# Fitting an antibody Fv to a bacterial toxin

The surface this antibody covers, on a toxin from Gammaproteobacteria, has two parts. One is helical and presents aromatic and aliphatic side chains beside a lysine. The other is a more polar patch of strands and loops containing histidines. All structures and outcomes here are model predictions, and none comes from experiment.

Target sequence: MRFNVSREALEDLRAIGRYTQKIWGAAQRRKYLNGLDERFRFLATNPLISPLRAEFSPPVRIHHHDSHLIVYLVEDTHITIIRVLHGSMDIEAHLDN

Starting design: VH: QVQLVESGGGLIQPGGSLRLSCAVSGFTVDDVAMTWVRQAPGKGLEWVSVIFTDGDTDYADSVVGRFTISRDNSKNTLYLQMNSLRAEDTAVYYCASPDPDRPPAGAFAYWGQGTLVTVSS VL: DIQMTQSPSTLSASVGDRVTITCRASQSISSWLAWYQQKPGKAPKLLIYDASKLQSGVPSRFSGSGSGTEFTLTISSLQPDDFATYYCQQTYDPTPITFGQGTKVDIK

Co-folded model of the target and the binder:
């Protein structure tokens, strides 16, 4: 299965990259963003590894990776990365839009 | 093991200048953004300045135009040049950094012991 | 600029008490918040990062919670070593770096 990245998740990744490069430089930014890309490929291959969170609309799956939460949907032929959120706590605030 | 050690504090008259140093061990001074934070006696923590990995800098409004942050990679040292010192600049000055190996956790994992600057007639 | 406001400014507590300190941001900072402990004459020590993650070497009686604009630091059972001043800091904006004004935890 392949993955797609939503507009909102692309903006999340851009913000992560800018922040990481500013504080840690380009090499660490590249390493971290490559790690996220590898995790997206892993989720595409293992789409059901994270439990479905039915309290959200639509229901989503949430996968922890380092300091980020990967919020995704499982669709017929692919997964869609909806958001990449900082920390472990802010899911409701970022999903309701 | 990471260690940050500040030096260069002391007693100075208003209008004077001092240069603070922060010797860095355990990582290279340009591996991560380096920050100065100060604390006036009996008061809270106040950000002073940051130098980012790309060499870009920023300053608190209270010190901009008077203080200059810099680093010297060959000595693995962060500096704060303080000019036109005022009584309000009296504080313990700390250098601090995030963990250089834990992006994106930007909290300050490492702090020096601080160096006291006293600006008094 | 993101303003950080702590409450209370001071509290008195006994060993064994559950202590809760609140930090409020002037705008949403997601979960980008740190907590520090500082004892007199010492540098601040990182306790919590990313609002809820425990820094290595910090006792498990410390915990953090919250997101958006309101955050709490909780000490589940206060120990003699925990009498100190506590600061929150937003890590959302790289500059300006802003701290709460501090909360002093005194012995009752």

Numbering is sequential along each chain and follows no antibody scheme. Binder residues are marked heavy-chain or light-chain, and all others belong to the target. At the start, the heavy chain mainly covers Lys22, Ile23 and Trp24, while the light chain meets Tyr19, Ser67 and His86. Each variant is made from, and compared with, the best design so far.

## 1. Light-chain p.Ser31Glu

Light-chain Ser31, in CDR-L1, rests against Gly87. Is predicted binding to the target worse or better with glutamate here?

Neither; it is about unchanged, and serine stays. The glutamate only grazes His64 and His86, while heavy-chain Thr53 loses its packing on Gly25 and heavy-chain Pro104 its packing on Ser67. The added charge seems to find no useful partner.

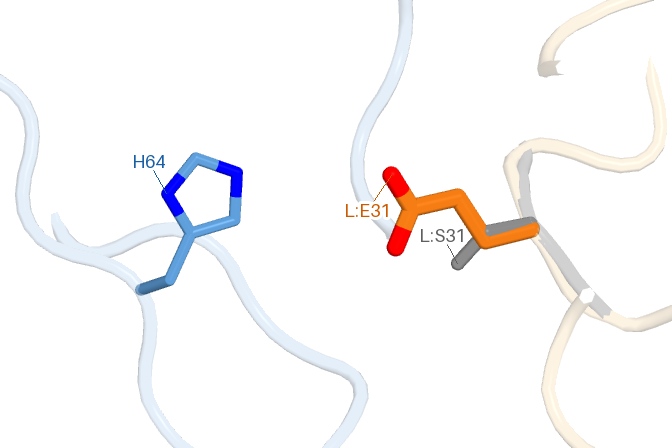
Light-chain p.Ser31Glu near His64, with the old binder laid onto the new pose, the old side chain gray, the new one orange and the target blue. In every panel, a dashed line is a polar contact in that particular model; the text counts only contacts that most of the models share.

## 2. Heavy-chain p.Pro104Ile

Heavy-chain Pro104, in CDR-H3, lies against Tyr32 and Ser67. Is complex formation predicted to be favoured or disfavoured by isoleucine?

Disfavoured, so proline stays. The variant has no reliable placement on the target, leaving no new contacts to interpret. Isoleucine is also nonpolar, but it lacks the ring that restrains the backbone, which may matter for this loop's shape.

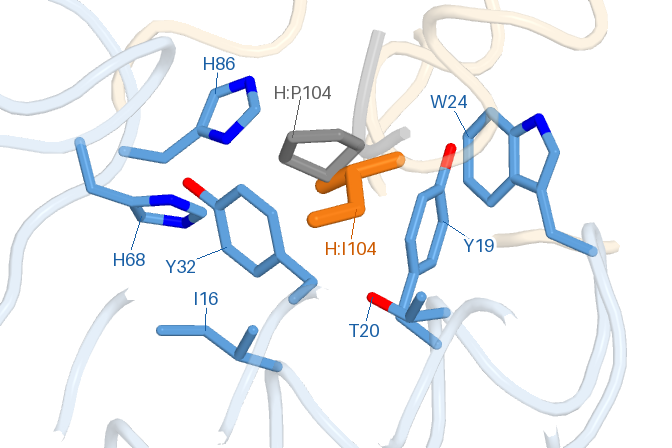
Heavy-chain p.Pro104Ile laid onto the earlier design's pose, among target residues including Tyr19, Trp24 and Tyr32.

## 3. Heavy-chain p.Asp54Tyr

Heavy-chain Asp54, in CDR-H2, makes only glancing contact with Lys22. Any predicted binding penalty from tyrosine?

Yes, a penalty, and aspartate is retained. The model cannot settle on a bound arrangement. A small acidic side chain plausibly suits the neighbourhood of a lysine better than a large neutral ring.

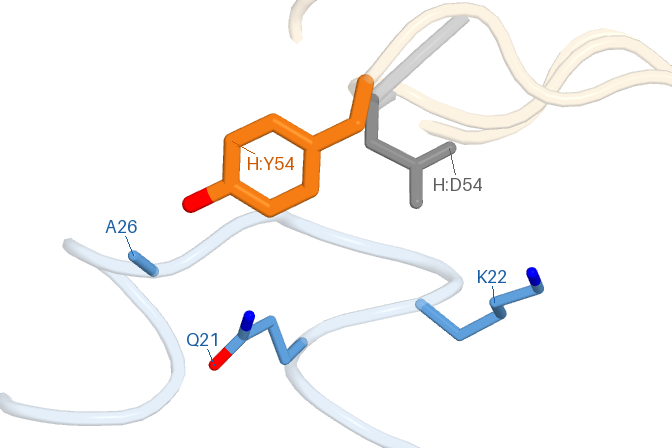
Heavy-chain p.Asp54Tyr laid onto the earlier design's pose, beside Gln21, Lys22 and Ala26.

## 4. Heavy-chain p.Asp31Asn

Heavy-chain Asp31, in CDR-H1, just brushes Ile23 and Trp24. Does asparagine make modelled binding worse or better?

Neither, and the substitution is set aside. Asparagine brushes the same two residues. It keeps the shape while removing the charge, suggesting that this charge matters little.

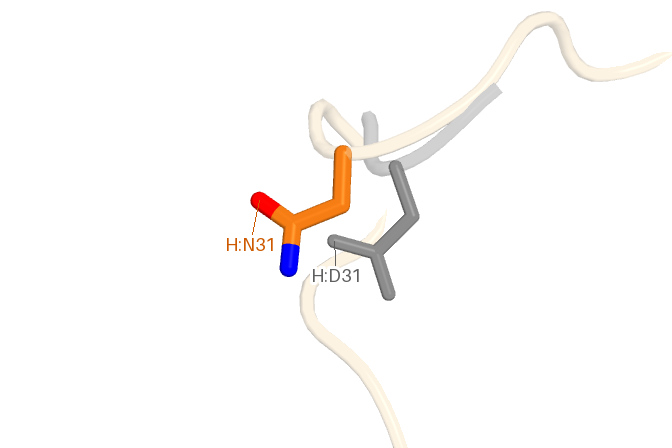
Heavy-chain p.Asp31Asn, with no target residue close enough to be drawn.

## 5. Heavy-chain p.Pro104Ala

Alanine replaces heavy-chain Pro104, which contacts Tyr32 and Ser67. Does the prediction favour or disfavour the complex?

It disfavours it, and proline remains. No dependable pose emerges. Alanine is small, so excess bulk cannot be the common explanation for this result and the isoleucine one. Loss of the proline ring could explain both.

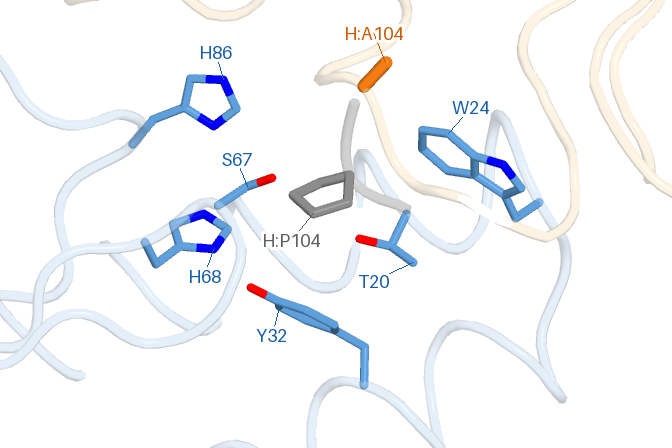
Heavy-chain p.Pro104Ala laid onto the earlier design's pose, with Trp24, Tyr32 and Ser67 among the target residues shown.

## 6. Heavy-chain p.Pro104Arg

Arginine now takes the place of heavy-chain Pro104 against Tyr32 and Ser67. Is any binding penalty expected?

Yes, so proline is kept. The bound arrangement is again uncertain. A long, charged side chain fares poorly just as the nonpolar ones do, which points toward a need for proline's own geometry.

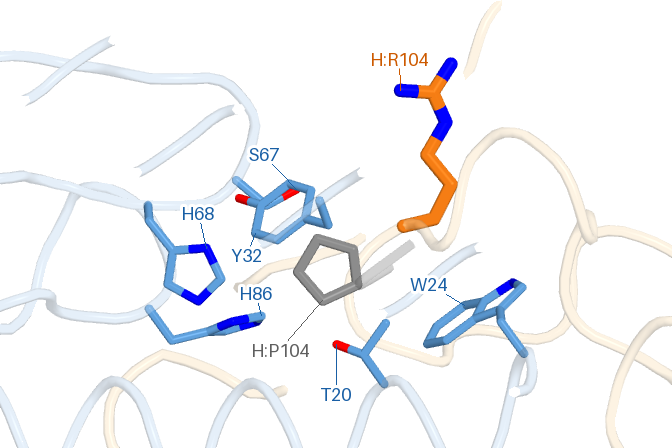
Heavy-chain p.Pro104Arg laid onto the earlier design's pose, near Tyr32, Ser67, His68 and His86.

## 7. Heavy-chain p.Pro103Phe

Heavy-chain Pro103, also in CDR-H3, nestles against Trp24 and Gln28. Is computed binding worse or better with phenylalanine?

Worse, and the substitution is dropped. The model gives no trustworthy pose. Proline rings often stack well on tryptophan, and a larger aromatic group may disturb both that fit and the loop's shape.

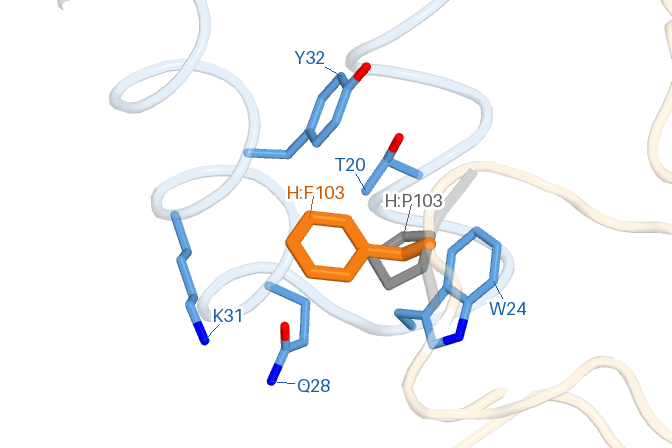
Heavy-chain p.Pro103Phe beside Trp24, Gln28, Lys31 and Tyr32.

## 8. Heavy-chain p.Ala105Ser

Heavy-chain Ala105, in CDR-H3, scarcely reaches Trp24. Is the modelled complex favoured or disfavoured by serine?

Favoured, and this variant becomes the best design so far. The serine hydrogen-bonds to Ser67, and heavy-chain Asp54 gains a salt bridge with Lys22. A hydroxyl adds polarity with little bulk, which may suit this spot, although the gain could also come from the distant salt bridge.

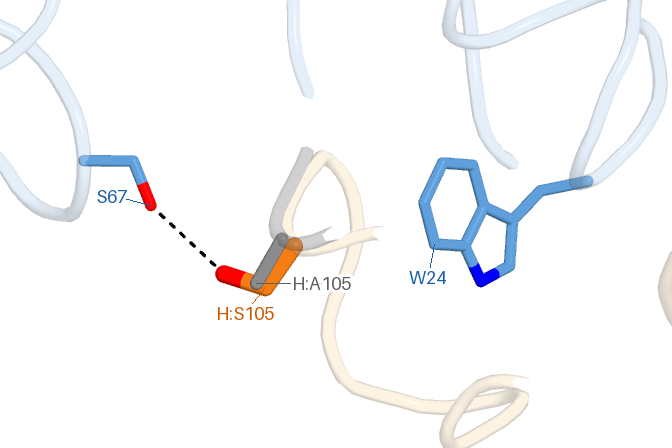
Heavy-chain p.Ala105Ser with Trp24 and Ser67.

## 9. Heavy-chain p.Thr53Val

In the best design so far, heavy-chain Thr53 of CDR-H2 hydrogen-bonds to the backbone of Gln21 and Gly25 and lies against Trp24 and Gly25. Any computed binding penalty from valine?

None; it is a bonus, and valine is carried forward. It keeps the packing but loses the hydrogen bonds. Light-chain Trp32 also loses its packing on Tyr19 and its hydrogen bond to His86. These losses do not explain the improvement. Possibly a nonpolar group of threonine's shape is more comfortable against Trp24.

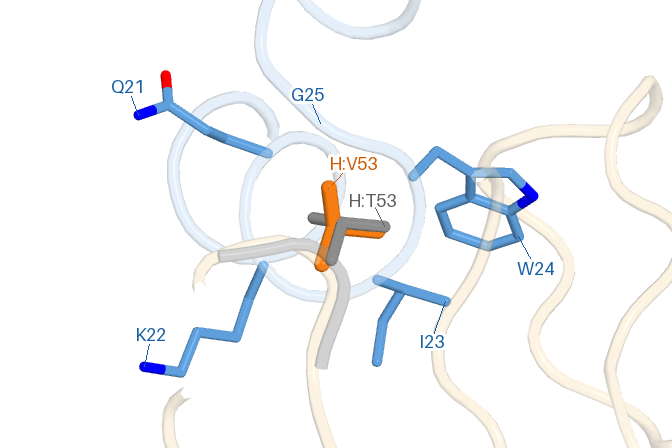
Heavy-chain p.Thr53Val beside the target stretch from Gln21 to Gly25.

## 10. Light-chain p.Trp32Gln

Light-chain Trp32, in CDR-L1, now presses on His68 and His86. Should we expect worse or better binding with glutamine?

Far better, in the prediction, and glutamine joins the best design so far. Of the two histidines, it packs only on His86. Heavy-chain Pro104 gains contact with Tyr19, and light-chain Pro94 takes up packing on Ile23 as heavy-chain Phe52 gives it up. A slimmer, polar side chain may suit the histidine patch and let the neighbouring loops settle against the helix.

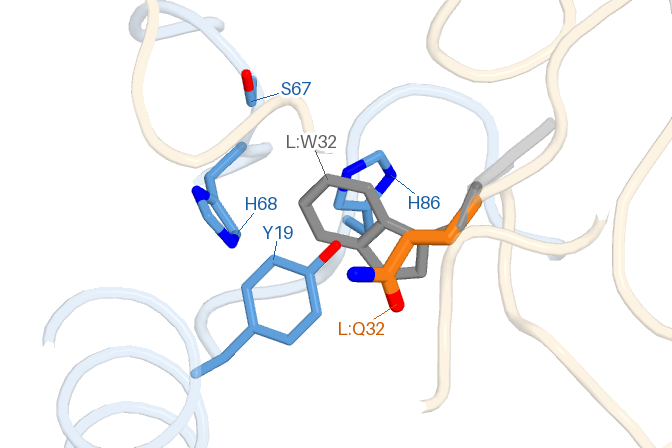
Light-chain p.Trp32Gln among Tyr19, Ser67, His68 and His86.

## 11. Heavy-chain p.Pro103Trp

Heavy-chain Pro103 still sits on Trp24 and Gln28. Is complex formation computed to be favoured or disfavoured by tryptophan?

Disfavoured, so proline stays. Tryptophan keeps both contacts and reaches Lys31 and Tyr32, while heavy-chain Pro98 gains packing on Ile23. However, heavy-chain Pro100 loses a backbone hydrogen bond to Gln28, and heavy-chain Pro104 loses its packing on Tyr19. As suspected with phenylalanine, a large ring appears to unsettle the loop.

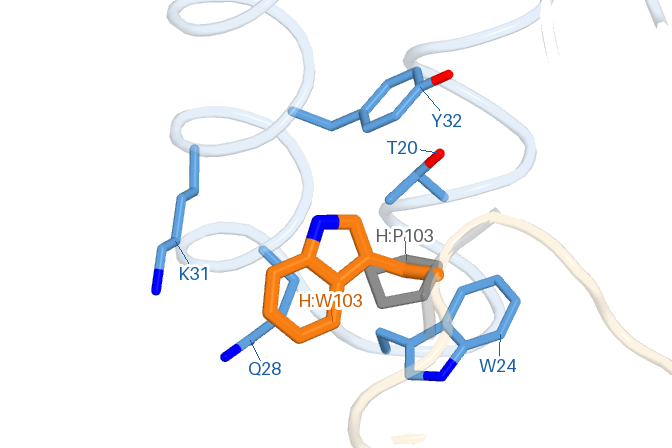
Heavy-chain p.Pro103Trp near Thr20, Trp24, Gln28, Lys31 and Tyr32.

## 12. Heavy-chain p.Asp99Pro

Heavy-chain Asp99, in CDR-H3, hydrogen-bonds to Trp24 through its own backbone. Does proline carry any predicted binding penalty?

None to speak of, and no bonus either, so aspartate remains. The bond to Trp24 survives, although heavy-chain Pro100 loses its bond to Gln28. A contact made by the backbone probably leaves some freedom in the choice of side chain.

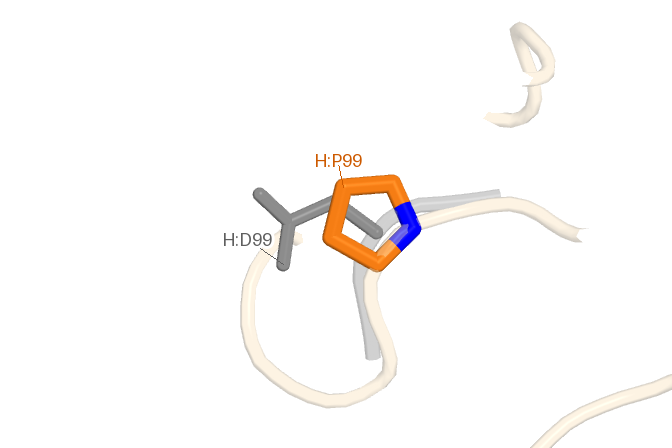
Heavy-chain p.Asp99Pro, with no target residue near enough to be shown.

## 13. Heavy-chain p.Asp54Tyr

Heavy-chain Asp54 now forms a salt bridge with Lys22. In this setting, is predicted binding worse or better with tyrosine?

Worse, and aspartate is kept. Tyrosine lies on Gly25 and hydrogen-bonds to the backbone of Ala26, but the salt bridge is gone. Together with the third variant, this suggests that an acid near Lys22 is worth more than the ring's contacts, even when the pairing is loose.

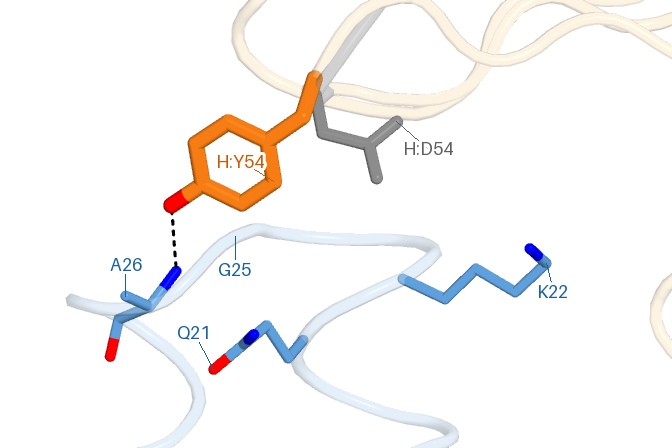
Heavy-chain p.Asp54Tyr with Gln21, Lys22, Gly25 and Ala26.

## 14. Heavy-chain p.Ser105Asn

Heavy-chain Ser105 hydrogen-bonds to Ser67. Does asparagine favour or disfavour the predicted complex?

Neither; formation is essentially unaffected, and serine stays. Asparagine loses that bond and only skims Trp24, while heavy-chain Pro103 gains packing on Thr20. The bond to Ser67 therefore seems dispensable, perhaps because the new packing compensates.

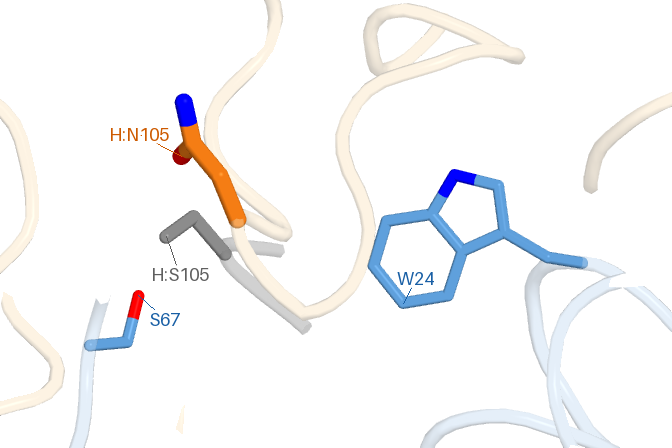
Heavy-chain p.Ser105Asn with Trp24 and Ser67.

## 15. Heavy-chain p.Pro104Phe

Heavy-chain Pro104 now touches Tyr19, Tyr32 and Ser67. Any modelled binding penalty from phenylalanine?

Yes, a large one, and proline is retained. Phenylalanine keeps those partners and adds Ile16, His68 and His86, while heavy-chain Pro103 gains Tyr32. The wider contact does not explain the decline. Crowding may contribute, but the feature shared by every replacement here is loss of the proline ring.

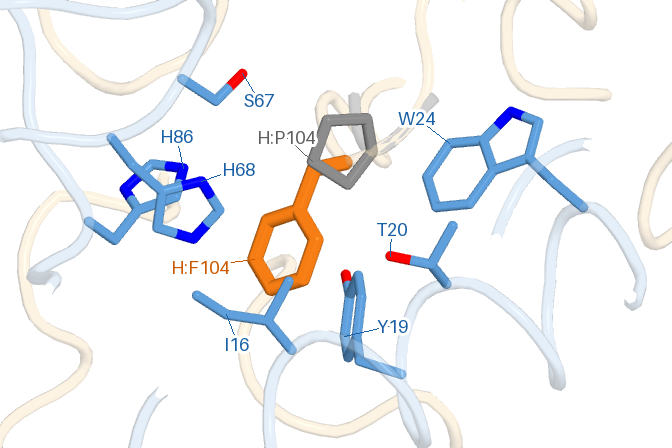
Heavy-chain p.Pro104Phe among target residues including Ile16, Tyr19, Ser67, His68 and His86.

## The resulting design

The best design overall is the tenth variant, carrying heavy-chain p.Thr53Val+p.Ala105Ser and light-chain p.Trp32Gln. It is predicted to bind far better than the start, and its interface is modelled with confidence.

Final design: VH: QVQLVESGGGLIQPGGSLRLSCAVSGFTVDDVAMTWVRQAPGKGLEWVSVIFVDGDTDYADSVVGRFTISRDNSKNTLYLQMNSLRAEDTAVYYCASPDPDRPPSGAFAYWGQGTLVTVSS VL: DIQMTQSPSTLSASVGDRVTITCRASQSISSQLAWYQQKPGKAPKLLIYDASKLQSGVPSRFSGSGSGTEFTLTISSLQPDDFATYYCQQTYDPTPITFGQGTKVDIK

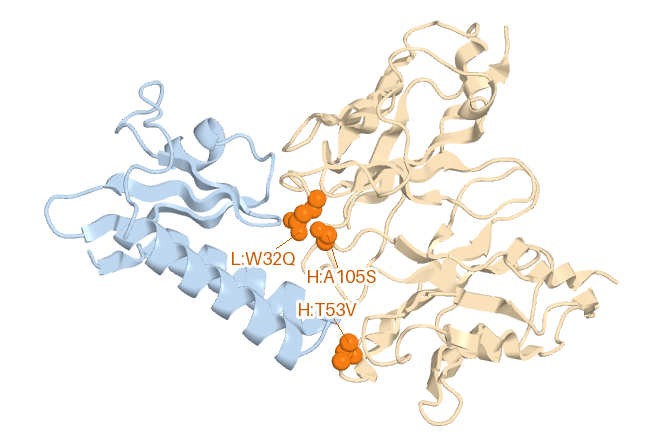
The whole final complex, with the target pale blue, the binder pale orange and side chains that differ from the start as orange spheres.

## What this target wants from a binder

On the helical surface around Tyr19, Ile23 and Trp24, the predictions favour compact nonpolar side chains: prolines at heavy-chain 103 and 104, and valine at heavy-chain 53. Heavy-chain Val32, Ala33 and Pro98 and light-chain Pro94 also pack here, though they are untested. Lys22 pairs with heavy-chain Asp54 and the untested Asp56, and keeping the acid at 54 is favoured.

Near Ser67 and His86, the predictions favour modest polar side chains: glutamine at light-chain 32, and serine or asparagine at heavy-chain 105. Light-chain Asp50, also untested, hydrogen-bonds to both target residues. Position 31 of either chain and heavy-chain 99 tolerate the substitutions tried, without benefit.

The predictions argue against replacing heavy-chain Pro104, and against large aromatic rings at heavy-chain 54 and 103 or light-chain 32, even where such a ring touches more of the target.